# Shaping a nanobody against a nuclear transport factor 2 family protein

How can a few protein loops cover a surface that mixes greasy side chains, charges and exposed backbone? This site presents all three, including aromatic W19, Y59 and F115, charged K62 and E64, and the main chain around L48. The target is a nuclear transport factor 2 family protein from a Chloroflexota bacterium. All structures and binding effects here are computed, and none has been measured.

Target sequence: MPTDEELITSVVRDYYEGWYDADTDRMERALHADLVKRSSARDQGATLSFITKQQMVEYTGKGEGKEDGADRALDIDIQDLSGSIASVTVRTPVYDEYLHLVRTPDGWKIANALFRPLRTG

Starting nanobody: EVQLVESGGGLVQAGGSLRLSCVASGISSFEILMAWYRQPPGNERDWVATISNSGTDYADSVKGRFTVSRDNAKNTLYLQMNSLEPEDTATYYCWDEFLNIWGQGTLVTVSS

The two are predicted to dock like this:
Amino acid sequence: MPTDEELITSVVRDYYEGWYDADTDRMERALHADLVKRSSARDQGATLSFITKQQMVEYTGKGEGKEDGADRALDIDIQDLSGSIASVTVRTPVYDEYLHLVRTPDGWKIANALFRPLRTG
Amino acid sequence: EVQLVESGGGLVQAGGSLRLSCVASGISSFEILMAWYRQPPGNERDWVATISNSGTDYADSVKGRFTVSRDNAKNTLYLQMNSLEPEDTATYYCWDEFLNIWGQGTLVTVSS
Repeated sequence: MPTDEELITSVVRDYYEGWYDADTDRMERALHADLVKRSSARDQGATLSFITKQQMVEYTGKGEGKEDGADRALDIDIQDLSGSIASVTVRTPVYDEYLHLVRTPDGWKIANALFRPLRTG
Repeated sequence: EVQLVESGGGLVQAGGSLRLSCVASGISSFEILMAWYRQPPGNERDWVATISNSGTDYADSVKGRFTVSRDNAKNTLYLQMNSLEPEDTATYYCWDEFLNIWGQGTLVTVSS
């Protein structure tokens, strides 16, 4: 039987690899229906964006995240696991992202995401 | 495929106005958050203005003089620059935050 850590890592990979591969099925199963995804547009944090599960699935299907090179690199670090919730840090060459996952009857799902683009251009 | 193209830069006298445009091709995330940055000669890239689905925000140095706007039907971001000063001289870039992509820039030169 897979551990919760293995299941959480698999969900995070569905999210990122789904994005990179334009795979809407992987994106759909990774995200909680009530996803809140936000970003800080600048280091000073004045204005946040927000993105829903529906938008993430739509943008994935349009291939907006397609990536086949070195920028696919993922460093997934589970920061804490507390019963039915988890905190995960993901680092890529182009983003840092903090995730909160929740255990549901259908498995672990990403419920919150907060990311910042790295200005590597 | 996916790209951002700025235009509207040029030479202008202090006190003048310019309007910059950024056309986004193949980007649905355009509606989420777009920003203008500028890079003065010999300096680092500085934030100018942001427009998102939550509102707009401006650097203190441009408040009251610059206005960011967008036309989602045309996938075009605008920067209206009024009361230009020589310190506004820079290459101006648009940025799509979600995809983390930049345009190639448009040069604005403000002469005294």

Numbering runs sequentially along each chain, without an antibody scheme. Each variant is built on and compared with the working design, the best so far.

## F98Y and L99V

In the binder's CDR3, F98 lies against target W19, I51, M56, Y59 and F115, while L99 touches target W19 and E64. Predicted affinity decreases, so neither substitution stays. Both positions lose W19, and Y98 also leaves M56 and Y59 while reaching target K37. An added hydroxyl and a shorter neighbor probably fit this hydrophobic patch less well.

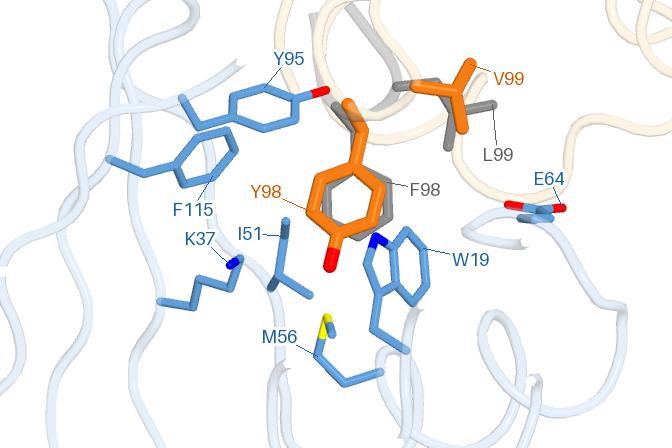
F98Y and L99V near target W19, I51 and F115, with old side chains gray, new ones orange and target residues blue. In every panel, a dashed line is a polar contact in that particular model; the text follows the consensus of the predictions, so the two can differ.

## G26N and E31I

In CDR1, G26 grazes target E64, and E31 hydrogen-bonds to target Y59. Computed binding is essentially unchanged, and the working design stands. N26 remains peripheral, and I31 only brushes target Q55 and Y59, suggesting that the lost hydrogen bond contributes little.

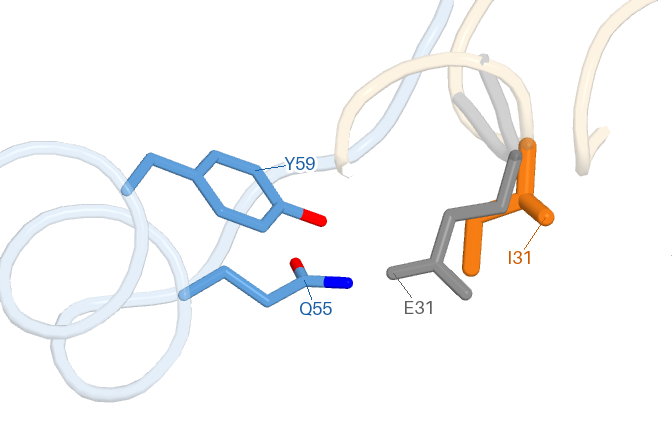
E31I beside target Q55 and Y59.

## S28D and F98L

Binder S28 touches target Y59 and hydrogen-bonds to K62 and E64, while F98 occupies the hydrophobic patch. The pair is predicted to strengthen binding and enters the working design. D28 forms a salt bridge with target K62, despite nearby acidic E58 and E64. L98 keeps the phenylalanine's partners except M56. Either charge pairing or a better aliphatic fit could explain the gain.

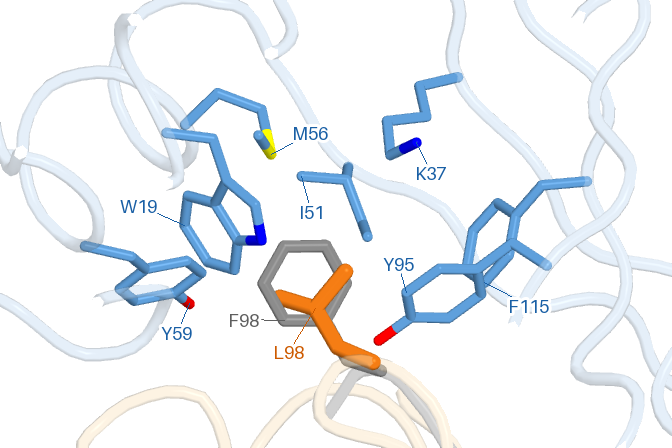
F98L among target W19, I51, M56, Y59 and F115.

## G26T and A35M

Binder G26 sits at the fringe near target E64, and A35 has no consistent target contact. Computed binding goes down, and both substitutions are dropped. T26 stays marginal and M35 reaches target A41, but binder D57 loses its hydrogen bonds to target T47. The added bulk may shift that target loop.

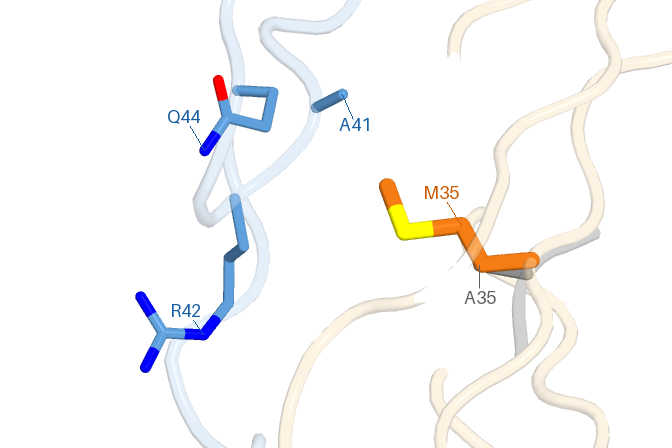
A35M near target A41, R42 and Q44.

## D28S and L33I

Binder D28 pairs with target K62, and L33 rests on target A41 and S49. This variant is predicted to diminish binding and is set aside. I33 keeps the same partners, but S28 offers a hydrogen bond in place of the salt bridge, and binder D57 loses contacts with target G45 and T47. The result fits a useful charge at 28, although isoleucine's branching could also matter.

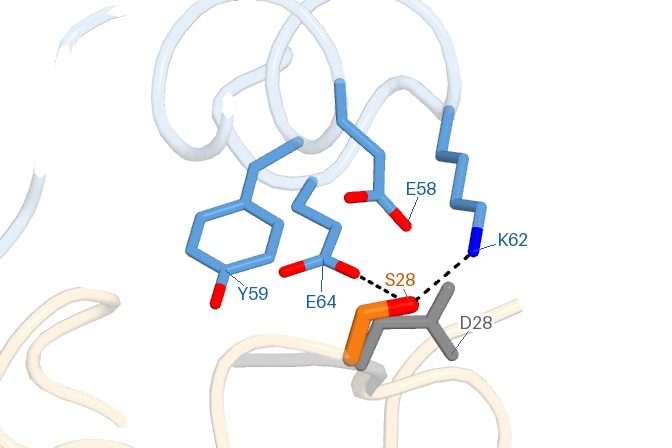
D28S beside target E58, Y59, K62 and E64.

## S29R and D57Y

Binder S29 touches target Y59 and hydrogen-bonds to E64. D57, in CDR2, contacts target G45 and hydrogen-bonds to A46 and T47. Predicted affinity decreases sharply, leaving the working design unchanged. R29 gains a salt bridge to E64 but loses its backbone hydrogen bond, as does neighboring D28. Y57 no longer hydrogen-bonds to T47. The new charge pair apparently cannot repay these losses.

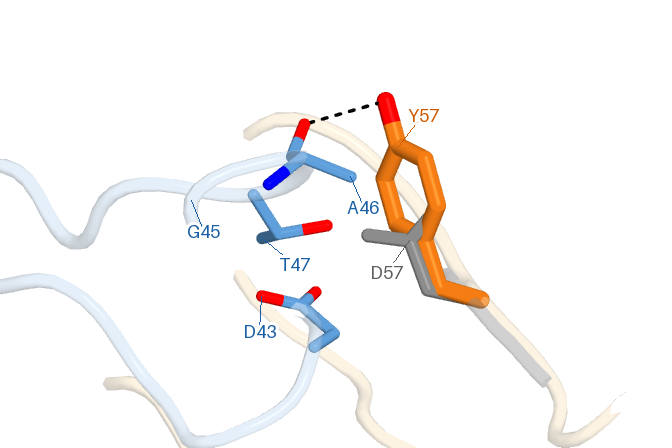
D57Y against target G45, A46 and T47.

## G26N and E97N

Binder G26 skims target E64. In CDR3, E97 hydrogen-bonds to target S39 and S49 and touches F115 and P117. Computed binding goes up, and both substitutions carry forward. N26 is still peripheral, whereas N97 retains S39 and F115 and adds a hydrogen bond to the target's S40 backbone. A neutral amide may be easier to bury than a carboxylate, though its effect is not isolated.

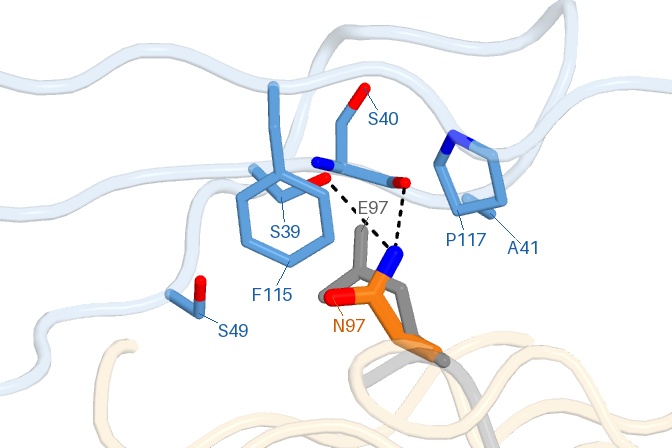
E97N near target S39, S40, S49 and F115.

## N53F and D57H

In CDR2, N53 rests on target F50 and hydrogen-bonds to its backbone, while D57 now only brushes target A46 and T47. The substitutions are predicted to weaken binding greatly and are discarded. H57 touches A46, but F53 finds no stable partner, and binder S52 and S54 lose their bonds to the target's L48 backbone. Phenylalanine's side chain cannot replace an amide's hydrogen bonding, which may loosen the loop.

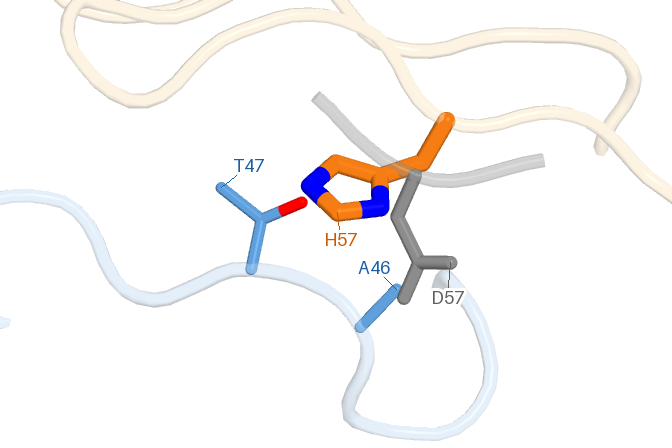
D57H beside target A46 and T47.

## S54K and W95I

Binder S54 hydrogen-bonds to the target's L48 backbone, and W95 covers target A41, R42 and P117. Predicted affinity decreases steeply, so the pair is rejected. The model gives no reliable binding orientation from which to read contacts. Losing the broad indole or crowding the backbone with lysine could each be responsible.

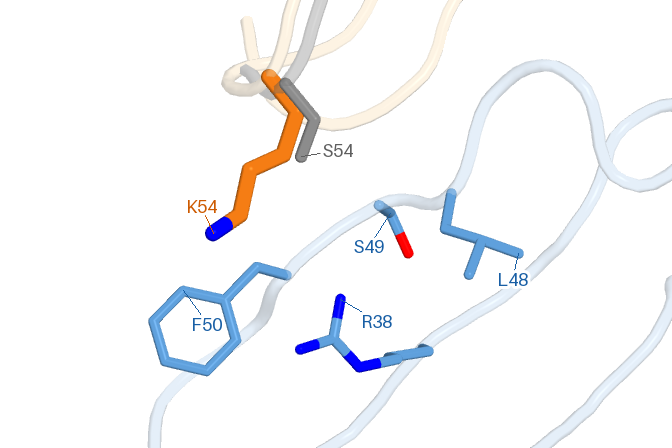
S54K near target L48, S49 and F50.

## S29R and S52R

Binder S29 contacts target Y59 and E64, and S52 hydrogen-bonds to the target's L48 backbone. Computed binding goes far down, and both serines stay. The nanobody cannot be placed with confidence. Long, charged arginines may not fit where serines approach the target closely.

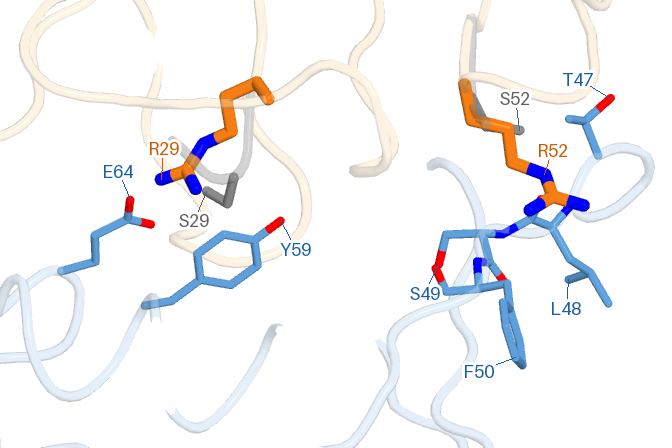
S29R and S52R laid onto the earlier design's pose, near target L48, Y59 and E64.

## T50N and S52D

In CDR2, T50 touches target A41, and S52 bonds to the target's L48 backbone. Together the substitutions are predicted to boost binding, and the working design adopts them. N50 keeps A41, while D52 hydrogen-bonds to target T47 and rests on S49. The binder's framework also gains contacts: Y37 with target A41 and R119, and W47 with R42. The benefit may come from this wider settling, even though N97 loses its bond to target S40.

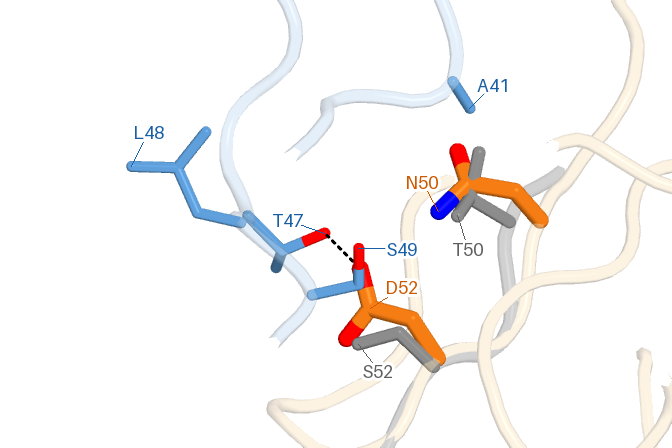
T50N and S52D near target A41, T47, L48 and S49.

## N97L and L99H

Binder N97 hydrogen-bonds to target S39 and touches F115. L99 contacts target W19 and E64 and makes a backbone hydrogen bond to Y95. Predicted affinity decreases substantially, and neither change is kept. L97 touches S39 without bonding, H99 gives up W19 and Y95 while hydrogen-bonding to E64, and binder L98 loses target I51 and F115. Swapping the polar and greasy positions seems to unseat CDR3.

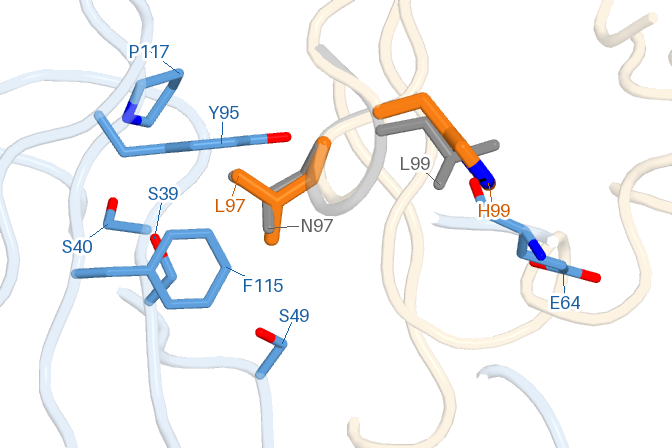
N97L and L99H near target S39, E64, Y95 and F115.

## D52A and G55T

Binder D52 hydrogen-bonds to target T47 and touches S49, while G55 lies lightly against T47. Computed binding holds about level, so the working design remains. A52 keeps S49 and T55 rests on T47, but the hydrogen bonds from binder positions 52 and 54 disappear. Either those bonds are dispensable or the new packing offsets them.

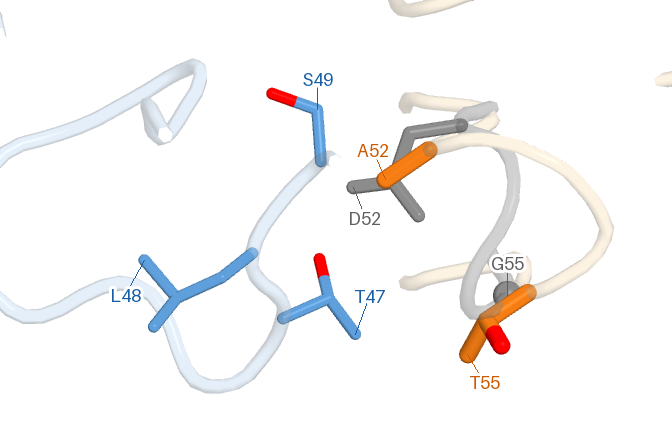
D52A and G55T beside target T47, L48 and S49.

## I32M and N100F

In CDR1, I32 lies on target I51 and Y59. In CDR3, N100 hydrogen-bonds to the backbone of target V94 and L118 and touches Y95 and P117. This combination is predicted to diminish binding severely and is dropped. No dependable complex emerges. Phenylalanine cannot reproduce the amide's bonds, though methionine may also disturb the packing.

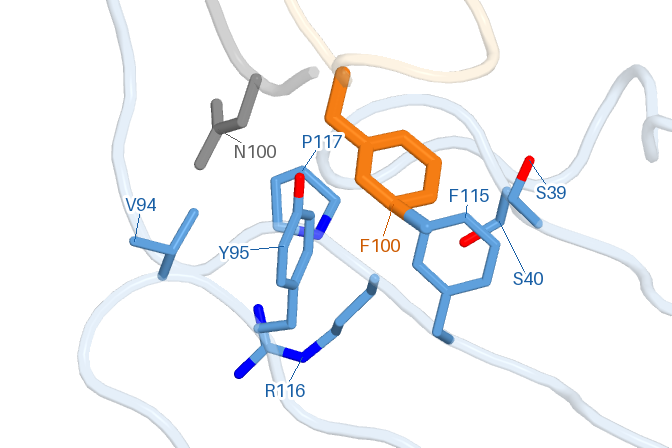
N100F near target V94, Y95, F115 and P117.

## S54R and N100I

Both old residues bond to target backbone, S54 at L48 and N100 at V94 and L118. Computed binding goes down markedly, and the working design keeps both. R54 merely skirts target T47 and L48. I100 touches target V94, Y95 and P117 without hydrogen bonding, and binder L98 and L99 lose their backbone bonds to Y95. Packing alone appears to be a poor replacement for this polar network.

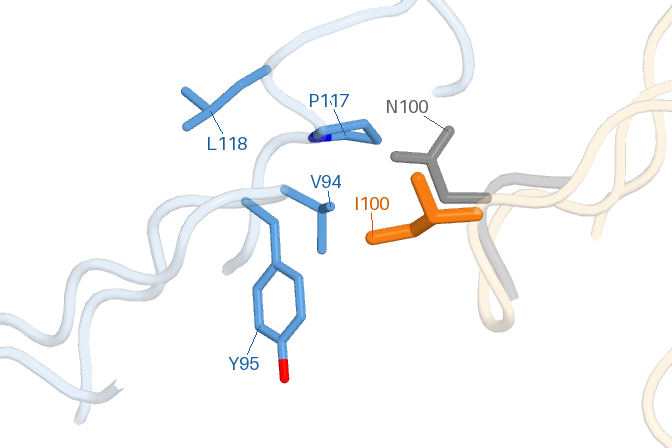
S54R's partner substitution, N100I, among target V94, Y95, P117 and L118.

## L98R and N100S

Binder L98 nestles among target W19, I51, Y59 and F115, and N100 bridges the backbone of target V94 and L118. The variant is predicted to weaken binding drastically and is rejected. Its placement is too uncertain to interpret. Burying arginine among hydrophobic groups is probably costly, and serine may be too short to span both backbone partners.

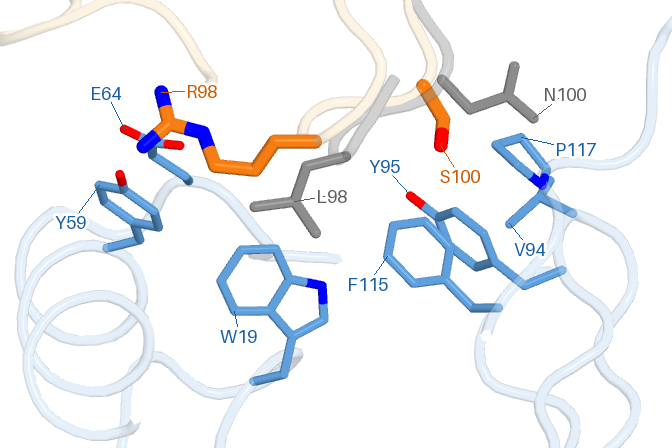
L98R and N100S laid onto the earlier design's pose, near target W19, Y59, V94 and F115.

## What this target wants from a binder

The best design overall carries G26N, S28D, T50N, S52D, E97N and F98L. Its modeled interface is confident, and its predicted affinity is far above that of the starting nanobody.

Final nanobody: EVQLVESGGGLVQAGGSLRLSCVASNIDSFEILMAWYRQPPGNERDWVANIDNSGTDYADSVKGRFTVSRDNAKNTLYLQMNSLEPEDTATYYCWDNLLNIWGQGTLVTVSS

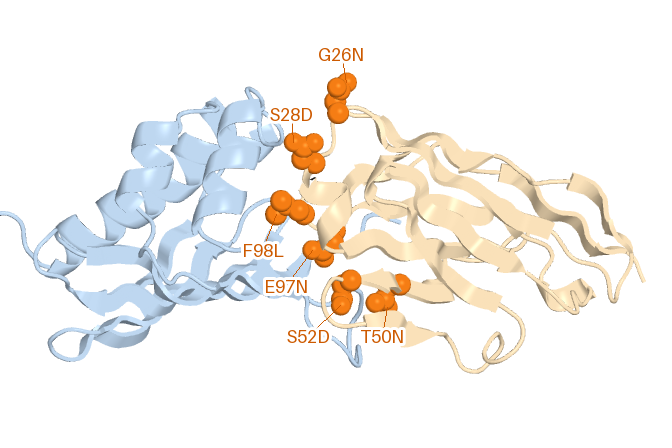
The final complex, with the target pale blue, the binder pale orange and side chains that differ from the start as orange spheres.

Because substitutions come in pairs, individual preferences remain inferences. The predictions favor a hydrophobic center, with binder L98 and L99 against target W19, supported by I32 on target I51 and Y59 and by W95 on target A41 and P117. Neutral amides flank the two leucines, with N97 bonding to target S39 and N100 to the backbone of target V94 and L118.

Around this center, the predictions favor compact, mostly polar side chains: D28 facing target K62, S29 beside target E64, and N50, D52, N53, S54 and D57 along the target's A41 to F50 stretch. Binder positions 26, 31 and 55 look more tolerant, and 52 may also accept alanine. The predictions argue against long basic residues at 29, 52, 54 or 98, aromatic rings at 53 or 57, and hydrophobic replacements for the amides at 97 and 100.